# Editing a nanobody against a plastocyanin-like domain-containing protein

The target was a plastocyanin-like domain-containing protein from Candidatus Rokubacteria bacterium.

Target sequence, possibly a single domain: MRVLLFFLLLVPGLGGCGRGGEVARKEFQLTLRQGALPADQQVIRVHQGDEVILRWTTDEPRSIHLHGHDIEKQLTPGAAVAMWFVARATGRFPIMLHGQQEGDEPILGYLEVYPR

Starting nanobody, numbered sequentially along the chain: QVQLQESGGGLVQPGGSLRLSCAASGSTVSFDAWGWYRQDPGKGRELVALILKDGIANYAGSVKGRFTISRDNAKNTVYLEMSSLKPEDTAVYYCNALLLTRNGLLEEFWGQGTQVTVSS

Predicted starting complex, target first:
């Protein structure tokens, strides 16, 4: 007797999922090397109300700033450093690296907070 | 060693109320956040409610308006007032506490869990 998989062709309810789902904890591992993030770590997508934990590691001492949430952290090789917050404001917020020259603050990536 | 202990779970009829408590022992530290999580049989653990040091609370949409989280810093205790309970609220409820140190280390503590069963 074959299992009639009803396979997936009969999953119309997936289209009924809410935008962004339930408020949840979202955790991200972020690896800074030579002042840059890998491409797949450069945009962090969460929804309004999520509890967010960004865990940073680095190969060189760096200072970083998450815009819009006013969080600044000093990163030291050999130690993981956390940014922890609730994403209350929607929008796109740059994560800035403090450069070696005055006024040189390259963007490492973005936090994107979507409405629910 | 910090230990968290939940209490107040039990069996209740639909529409009923329960009050969960969770007390920390082994330290007088003021946590940066307290949370309640729940785990349905066969599912992952999900956030129910979170309360920050400043008293601002955040809720899962499924419980908003029915549940209230609060904290008593003097007793190092978090509460969850649960009202208008539904069968789908049946789960093991875990309390959680977070401490972010000056060096950026995030310490996390979990309770053992308390069963809430909503059934007629």
């Amino acid at each position: 007797m074959r299992v009639l998989l009803f396979f997936l062709l009969l999953v119309p309810g997936l289209g009924g999922c809410g935008r962004g789902g339930e408020v949840a904890r979202k955790e991200f591992q972020l690896t800074l090397r030579q002042g840059a993030l890998p491409a797949d770590q450069q945009v962090i997508r969460v929804h309004q109300g999520d509890e967010v934990i960004l865990r940073w590691t680095t190969d060189e001492p760096r200072s970083i700033h998450l815009h819009g949430h006013d969080i600044e952290k000093q990163l030291t090789p050999g130690a993981a450093v956390a940014m922890w917050f609730v994403a209350r404001a929607t929008g796109r917020f740059p994560i800035m690296l403090h450069g070696q020259q005055e006024g040189d603050e390259p963007i490492l990536g973005y936090l994107e907070v979507y409405p629910r | 060693q910090v230990q968290l202990q939940e209490s107040g779970g039990g069996l209740v009829q639909p529409g009923g109320s329960l009050r969960l408590s969770c007390a920390a022992s082994g330290s007088t530290v003021s946590f940066d956040a307290w949370g309640w999580y729940r785990q349905d049989p066969g599912k992952g653990r999900e956030l129910v409610a979170l309360i920050l040091k400043d008293g601002i609370a955040n809720y899962a949409g499924s419980v908003k308006g029915r549940f209230t989280i609060s904290r008593d810093n003097a007793k190092n205790t978090v509460y969850l007032e649960m009202s208008s309970l539904k069968p789908e609220d049946t789960a093991v409820y875990y309390c959680n506490a977070l401490l972010l140190t000056r060096n950026g280390l995030l310490e996390e503590f979990w309770g053992q869990g308390t069963q809430v069963t909503v059934s007629s």

All structures and effects on binding described here were computed, so they are presumably reasonable guesses rather than measurements.

## Trial 1: D32L + L98W

D32L + L98W was predicted to be severely damaging relative to the starting design. The binder's Asp32 in CDR1 and Leu98 in CDR3 had both rested against Trp84, on a strand of the target. The variant could not be placed reliably. Larger side chains may have crowded the tryptophan, but neither edit could be blamed individually.

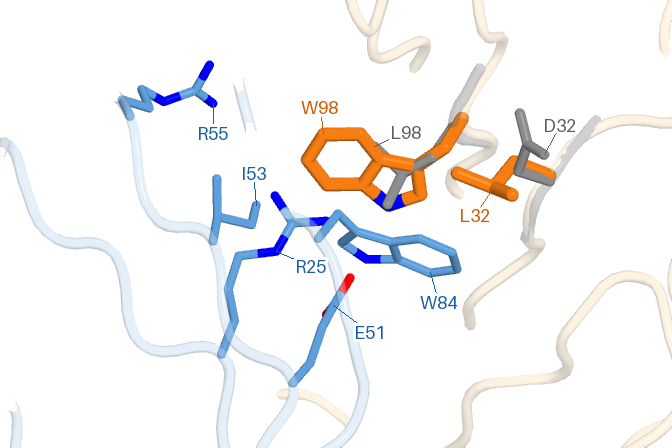
D32L and L98W overlaid on the earlier pose near target Arg25, Glu51 and Trp84, with old side chains gray, new ones orange and target residues blue. Dashes in these pictures mark polar contacts in a single prediction; the description keeps to bonds found in a majority of the models.

## Trial 2: A33S + E108M

With A33S + E108M, the modelled interaction got weaker. Ala33 in CDR1 had touched the target's Trp84, and Glu108 in CDR3 had formed a salt bridge with its Arg25. No dependable pose emerged. Uncharged methionine cannot keep that bridge, and serine is more polar than alanine, so either change could have contributed.

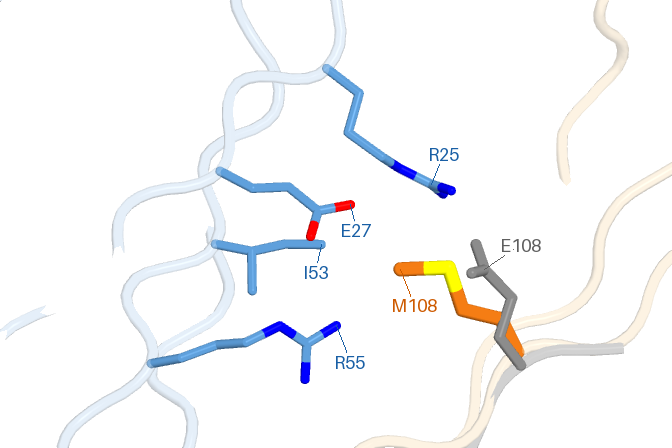
E108M beside target Arg25, Glu27, Ile53 and Arg55.

## Trial 3: Y59L

Y59L was predicted to destabilize the complex greatly, so the starting design remained the best so far. Tyr59 in CDR2 had only grazed the target's Val23, and the leucine variant had no convincing pose. So faint a contact did not explain so large a loss.

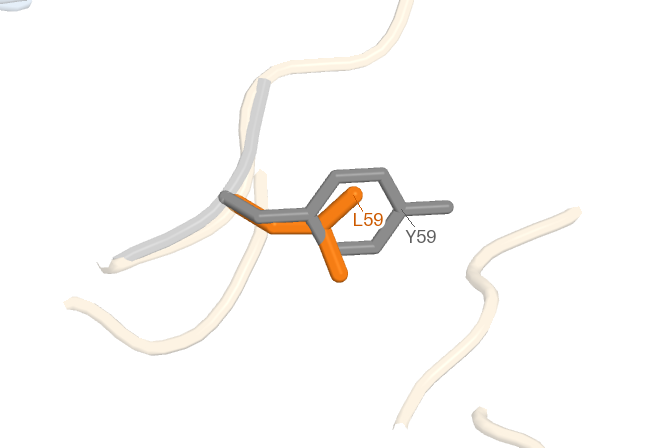
Y59L overlaid on the earlier pose, with no target residue close enough to draw.

## Trial 4: G104E

G104E was predicted to be harmful. Gly104 in CDR3 had made a backbone-to-backbone hydrogen bond with the target's Ala82. Glutamate lost this bond and lay against target Lys73 and Val81, without forming a salt bridge. In this setting, the new contacts apparently did not make up for the lost bond.

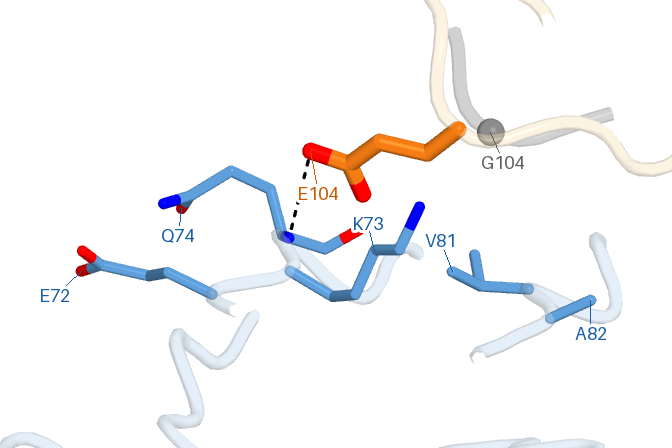
G104E with target Lys73, Val81 and Ala82.

## Trial 5: I56W + N58G

I56W + N58G was predicted to be advantageous, and the variant became the best design so far. In CDR2, Ile56 had merely brushed the target's Arg88, whereas tryptophan spread across target Gly49, Val86 and Arg88. Replacing Asn58 removed a hydrogen bond to the backbone of Gly49 and left a glycine that just reached target Val23.

Elsewhere, the binder's Asp54 gained a salt bridge with Arg88, and its Leu106 met target Trp84. Hydrogen bonds from binder Gly61 and Ser62 to target Glu22, and from binder Asn96 to target Arg25, disappeared. Glycine may have made room for the broad ring, although the edits were not assessed separately.

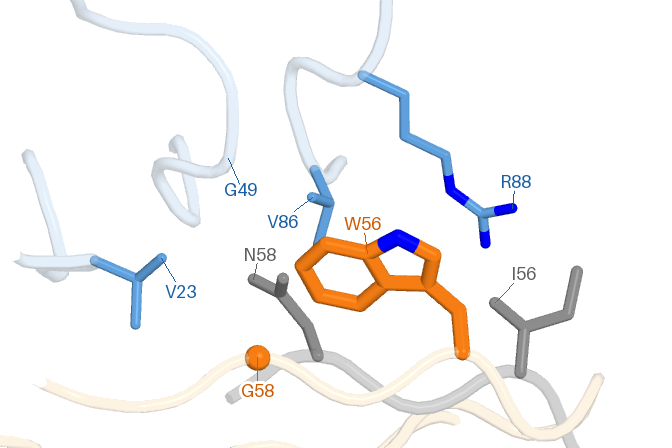
I56W and N58G among target Val23, Gly49, Val86 and Arg88.

## Trial 6: L50D

L50D was predicted to be very damaging compared with the new best design. Leu50 in CDR2 had leaned on the target's Glu51, and the aspartate variant could not be positioned with confidence. Aspartate is shorter and would bring a negative charge next to that glutamate, so lost packing and repulsion were both plausible causes.

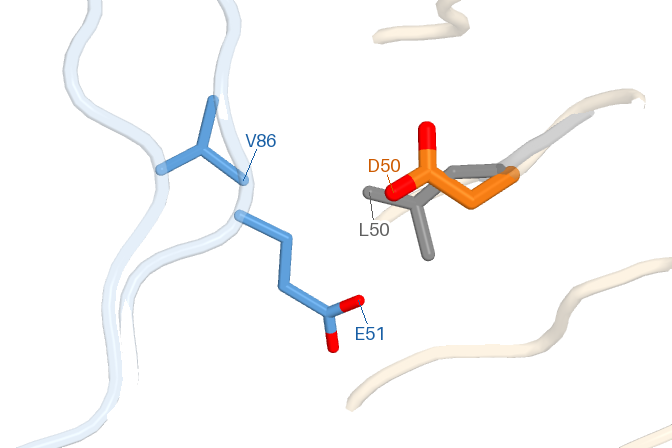
L50D overlaid on the earlier pose near target Glu51 and Val86.

## Trial 7: W56S

W56S was predicted to be tolerated, with no clear gain, so Trp56 stayed. Serine exchanged the ring's contacts with target Gly49, Val86 and Arg88 for a hydrogen bond to Arg88, and binder Asp54 lost its salt bridge. Meanwhile, the binder's Ala57 formed a backbone hydrogen bond with target Gly21, and its framework residues Tyr37 and Leu47 settled against target Arg25. These gains seemed to offset the losses.

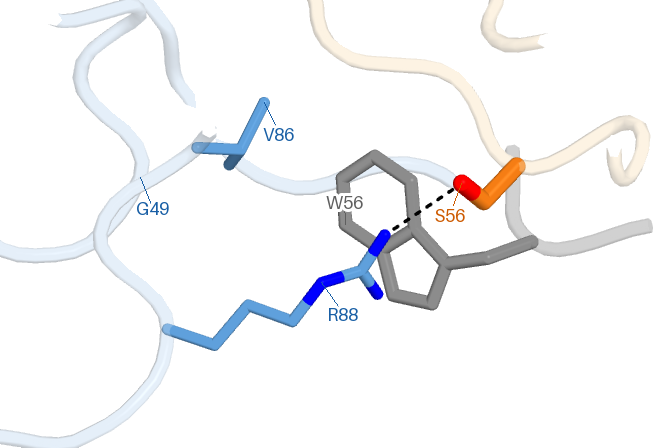
W56S beside target Gly49, Val86 and Arg88.

## Trial 8: Y59L

This time Y59L was predicted to stabilize the complex, and it was carried forward. Tyr59 had only skimmed the target loop at Gly21, Glu22 and Val23. Leu59 formed backbone-to-backbone hydrogen bonds with Gly21 and Val23. The binder's Trp56 also reached target Gly20 and Val23, and its Tyr37 packed against target Arg25.

Because the new bonds used the main chain, leucine probably helped indirectly, through the way CDR2 met the loop. The only difference from trial 3 was the presence of I56W + N58G, which had reversed the predicted effect of the same edit.

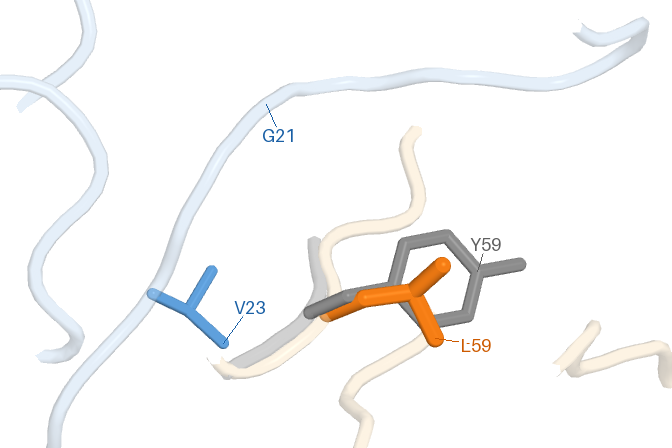
Y59L beside target Gly21 and Val23, with the earlier binder overlaid on the new pose.

## Trial 9: L98K

The modelled interaction got weaker with L98K. Like leucine, lysine touched the target's Trp84, and it added a salt bridge with target Glu51, but it also came close to the positive target residue Arg25. Binder Asp32 lost contact with Trp84 and Leu106 with target Ile53, while Trp56 reached target Arg19. Repulsion from Arg25 may have outweighed the new bridge.

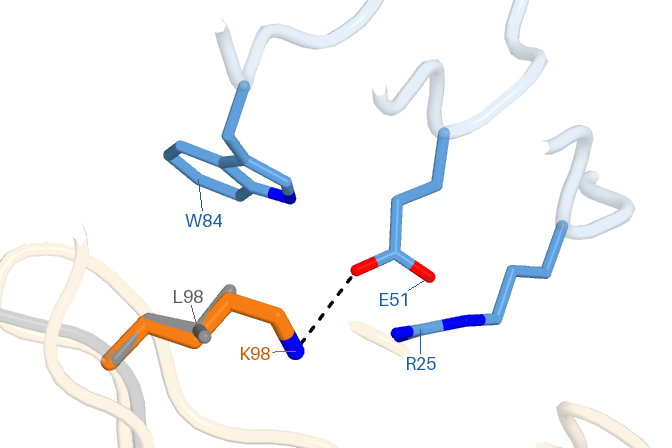
L98K among target Arg25, Glu51 and Trp84, with the earlier binder overlaid on the new pose.

## Trial 10: L50V

L50V was predicted to be highly harmful. Valine touched the target's Val23 instead of Glu51, and the binder's Tyr37 lost its hydrogen bond to Glu51. Both valine and aspartate fall short of leucine's hydrophobic reach, which suggested that this position needed a side chain long enough to cover the glutamate.

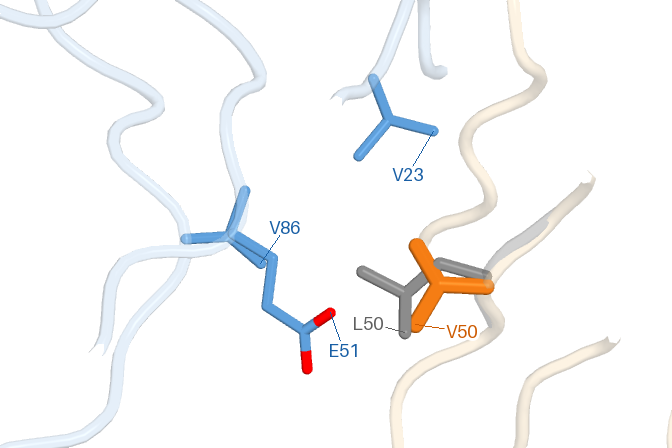
L50V with target Val23, Glu51 and Val86.

## Trial 11: L52N + G104T

A large destabilization was predicted for L52N + G104T. Leu52 in CDR2 had packed against the target's Trp84 and Val86, while Gly104 had been only loosely in touch with target Lys73, Val81 and Ala82. No trustworthy pose was found. Polar asparagine would suit the hydrophobic patch poorly, though threonine could also have constrained CDR3.

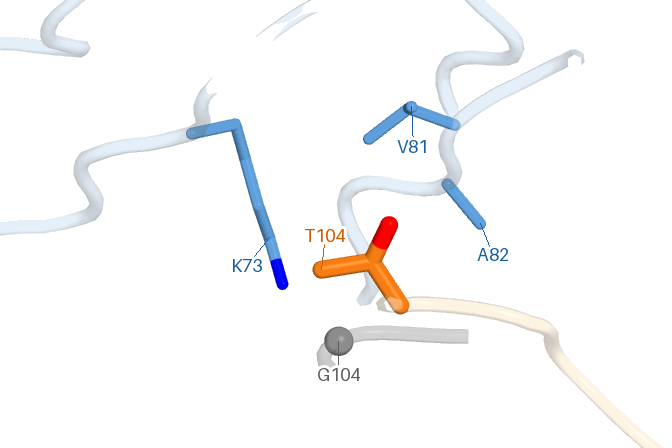
G104T near target Lys73, Val81 and Ala82.

## Trial 12: D32N + G104E

D32N + G104E was predicted to be helpful, and both edits joined the best design so far. Asn32 kept the contact with target Trp84 while shedding a negative charge. Glu104 replaced glycine's faint contacts with a salt bridge and a backbone hydrogen bond to target Lys73.

Unlike in trial 4, Gly104 no longer had a bond to target Ala82 to lose, and the glutamate paired with the lysine. That could explain the different outcome, but Asn32 may have contributed too.

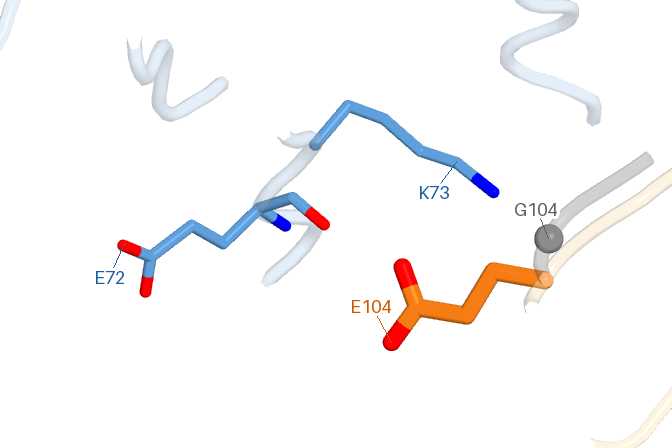
G104E beside target Glu72 and Lys73.

## Trial 13: L98K + E107A

L98K + E107A was predicted to be damaging relative to the updated design. Lys98 again touched target Trp84 and bridged to Glu51 while lying near Arg25, and binder Asn32 lost its contact with Trp84. Position 107 in CDR3 had no lasting target contact as either glutamate or alanine, making lysine the likelier cause.

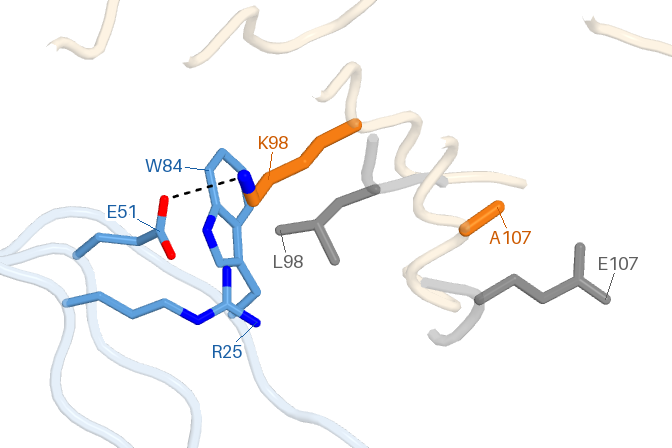
L98K and E107A, with target Arg25, Glu51 and Trp84.

## Trial 14: L98K + R102N

L98K + R102N was predicted to destabilize the complex. Neither arginine nor asparagine at position 102 in CDR3 engaged the target consistently. Lys98 kept the Trp84 contact and again sat between the target's opposite charges, Glu51 and Arg25. The binder's Glu108 also ended up near Glu51, adding another possible repulsion.

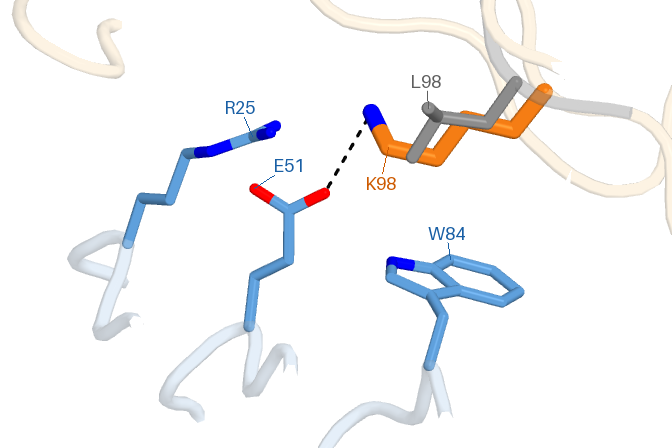
L98K near target Arg25, Glu51 and Trp84.

## Trial 15: S30N + L98K

For S30N + L98K, the modelled interaction got weaker. Position 30 in CDR1 made no persistent target contact before or after. Lys98 repeated its contacts with target Trp84 and Glu51, still close to Arg25, and binder Glu108 again approached Glu51. A new backbone hydrogen bond between binder Ala57 and target Gly21 evidently did not compensate.

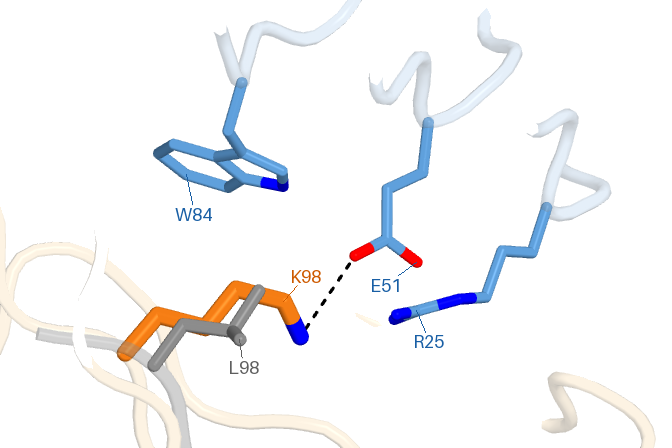
L98K alongside target Arg25, Glu51 and Trp84.

## Trial 16: W56S + L59Y

W56S + L59Y was predicted to be strongly harmful. Ser56 hydrogen-bonded to the target's Arg88 but gave up tryptophan's packing on target Val23, Gly49, Val86 and Arg88. Tyr59 kept the backbone bonds to target Gly21 and Val23 and touched Gly20, while binder Ala57 gained a backbone bond to Gly21.

Serine had been tolerated alongside Tyr59 in trial 7, but that comparison was with an earlier design. Here the pair undid Y59L and removed a ring that now also covered Val23. The contacts did not show how the loss was divided.

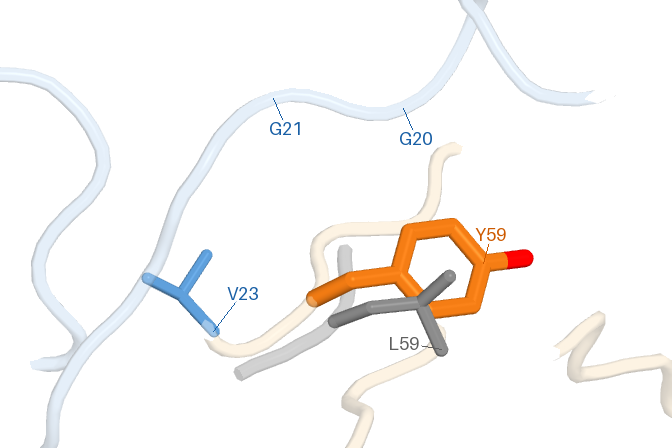
L59Y beside target Gly20, Gly21 and Val23.

## Trial 17: N32F + L52N

N32F + L52N was predicted to be severely damaging. The binder's Asn32 and Leu52 had both lain against target Trp84, with Leu52 also covering Val86, and the variant had no reliable pose. As in trial 11, the loss of leucine's hydrophobic surface was a suspect, but bulky phenylalanine might also have crowded Trp84.

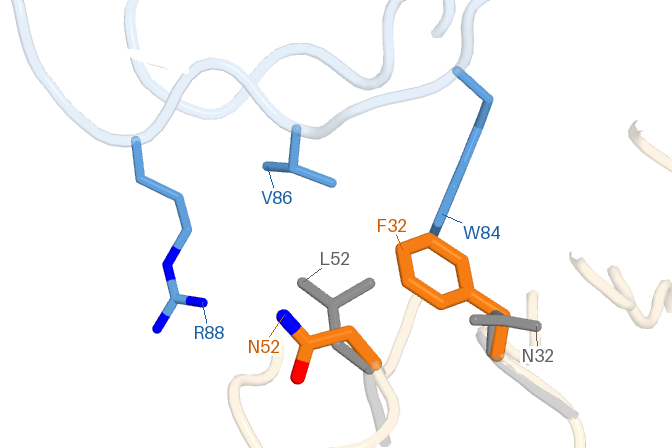
L52N and N32F overlaid on the earlier pose near target Trp84, Val86 and Arg88.

## The best design overall

The design from trial 12 was the best overall, carrying D32N + I56W + N58G + Y59L + G104E. Its predicted binding was far better than that of the starting nanobody, and its interface was modelled with confidence.

Final sequence: QVQLQESGGGLVQPGGSLRLSCAASGSTVSFNAWGWYRQDPGKGRELVALILKDGWAGLAGSVKGRFTISRDNAKNTVYLEMSSLKPEDTAVYYCNALLLTRNELLEEFWGQGTQVTVSS

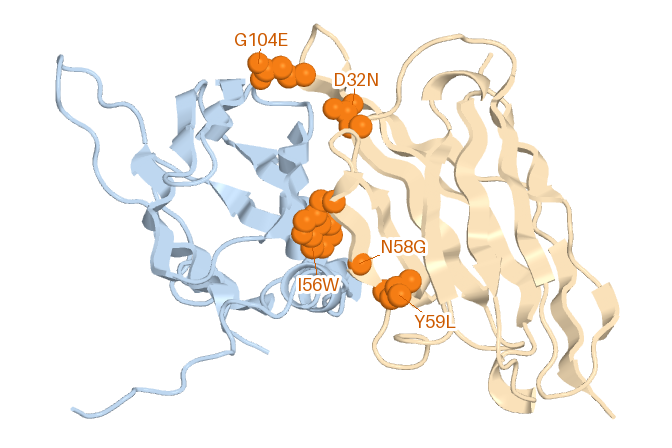
The whole final complex, with the target pale blue, the binder pale orange and side chains that differ from the start as orange spheres.

## What this target wants from a binder

The predictions favored surrounding the target's Trp84 with small or aliphatic side chains, supplied by the binder's Asn32, Ala33, Leu52, Leu98, Leu100 and Leu106. Variants with larger residues at 32 or 98, or asparagine at 52, fared badly, although those changes always came in pairs.

In CDR2, they favored tryptophan at 56 across target Val23, Gly49, Val86 and Arg88, together with glycine at 58. Serine could stand in for the tryptophan in an earlier design. Leucine at 59, bonding through its backbone to the target's Gly21 and Val23, was favored only once Trp56 and Gly58 were present.

The preferred design also matched acidic binder residues to basic target ones: Asp54 to Arg88, Glu104 to Lys73 and Glu108 to Arg25. Glutamate at 104 had been unfavorable on its own in the starting design, so its value appeared to depend on context.

Around the target's Arg25 and Glu51, the predictions favored keeping binder Tyr37 hydrogen-bonded to both, with Leu47 against Arg25 and Leu50 against Glu51. The clearest changes to avoid were shortening Leu50 and putting lysine at 98, where a salt bridge to Glu51 came with a like charge next to Arg25.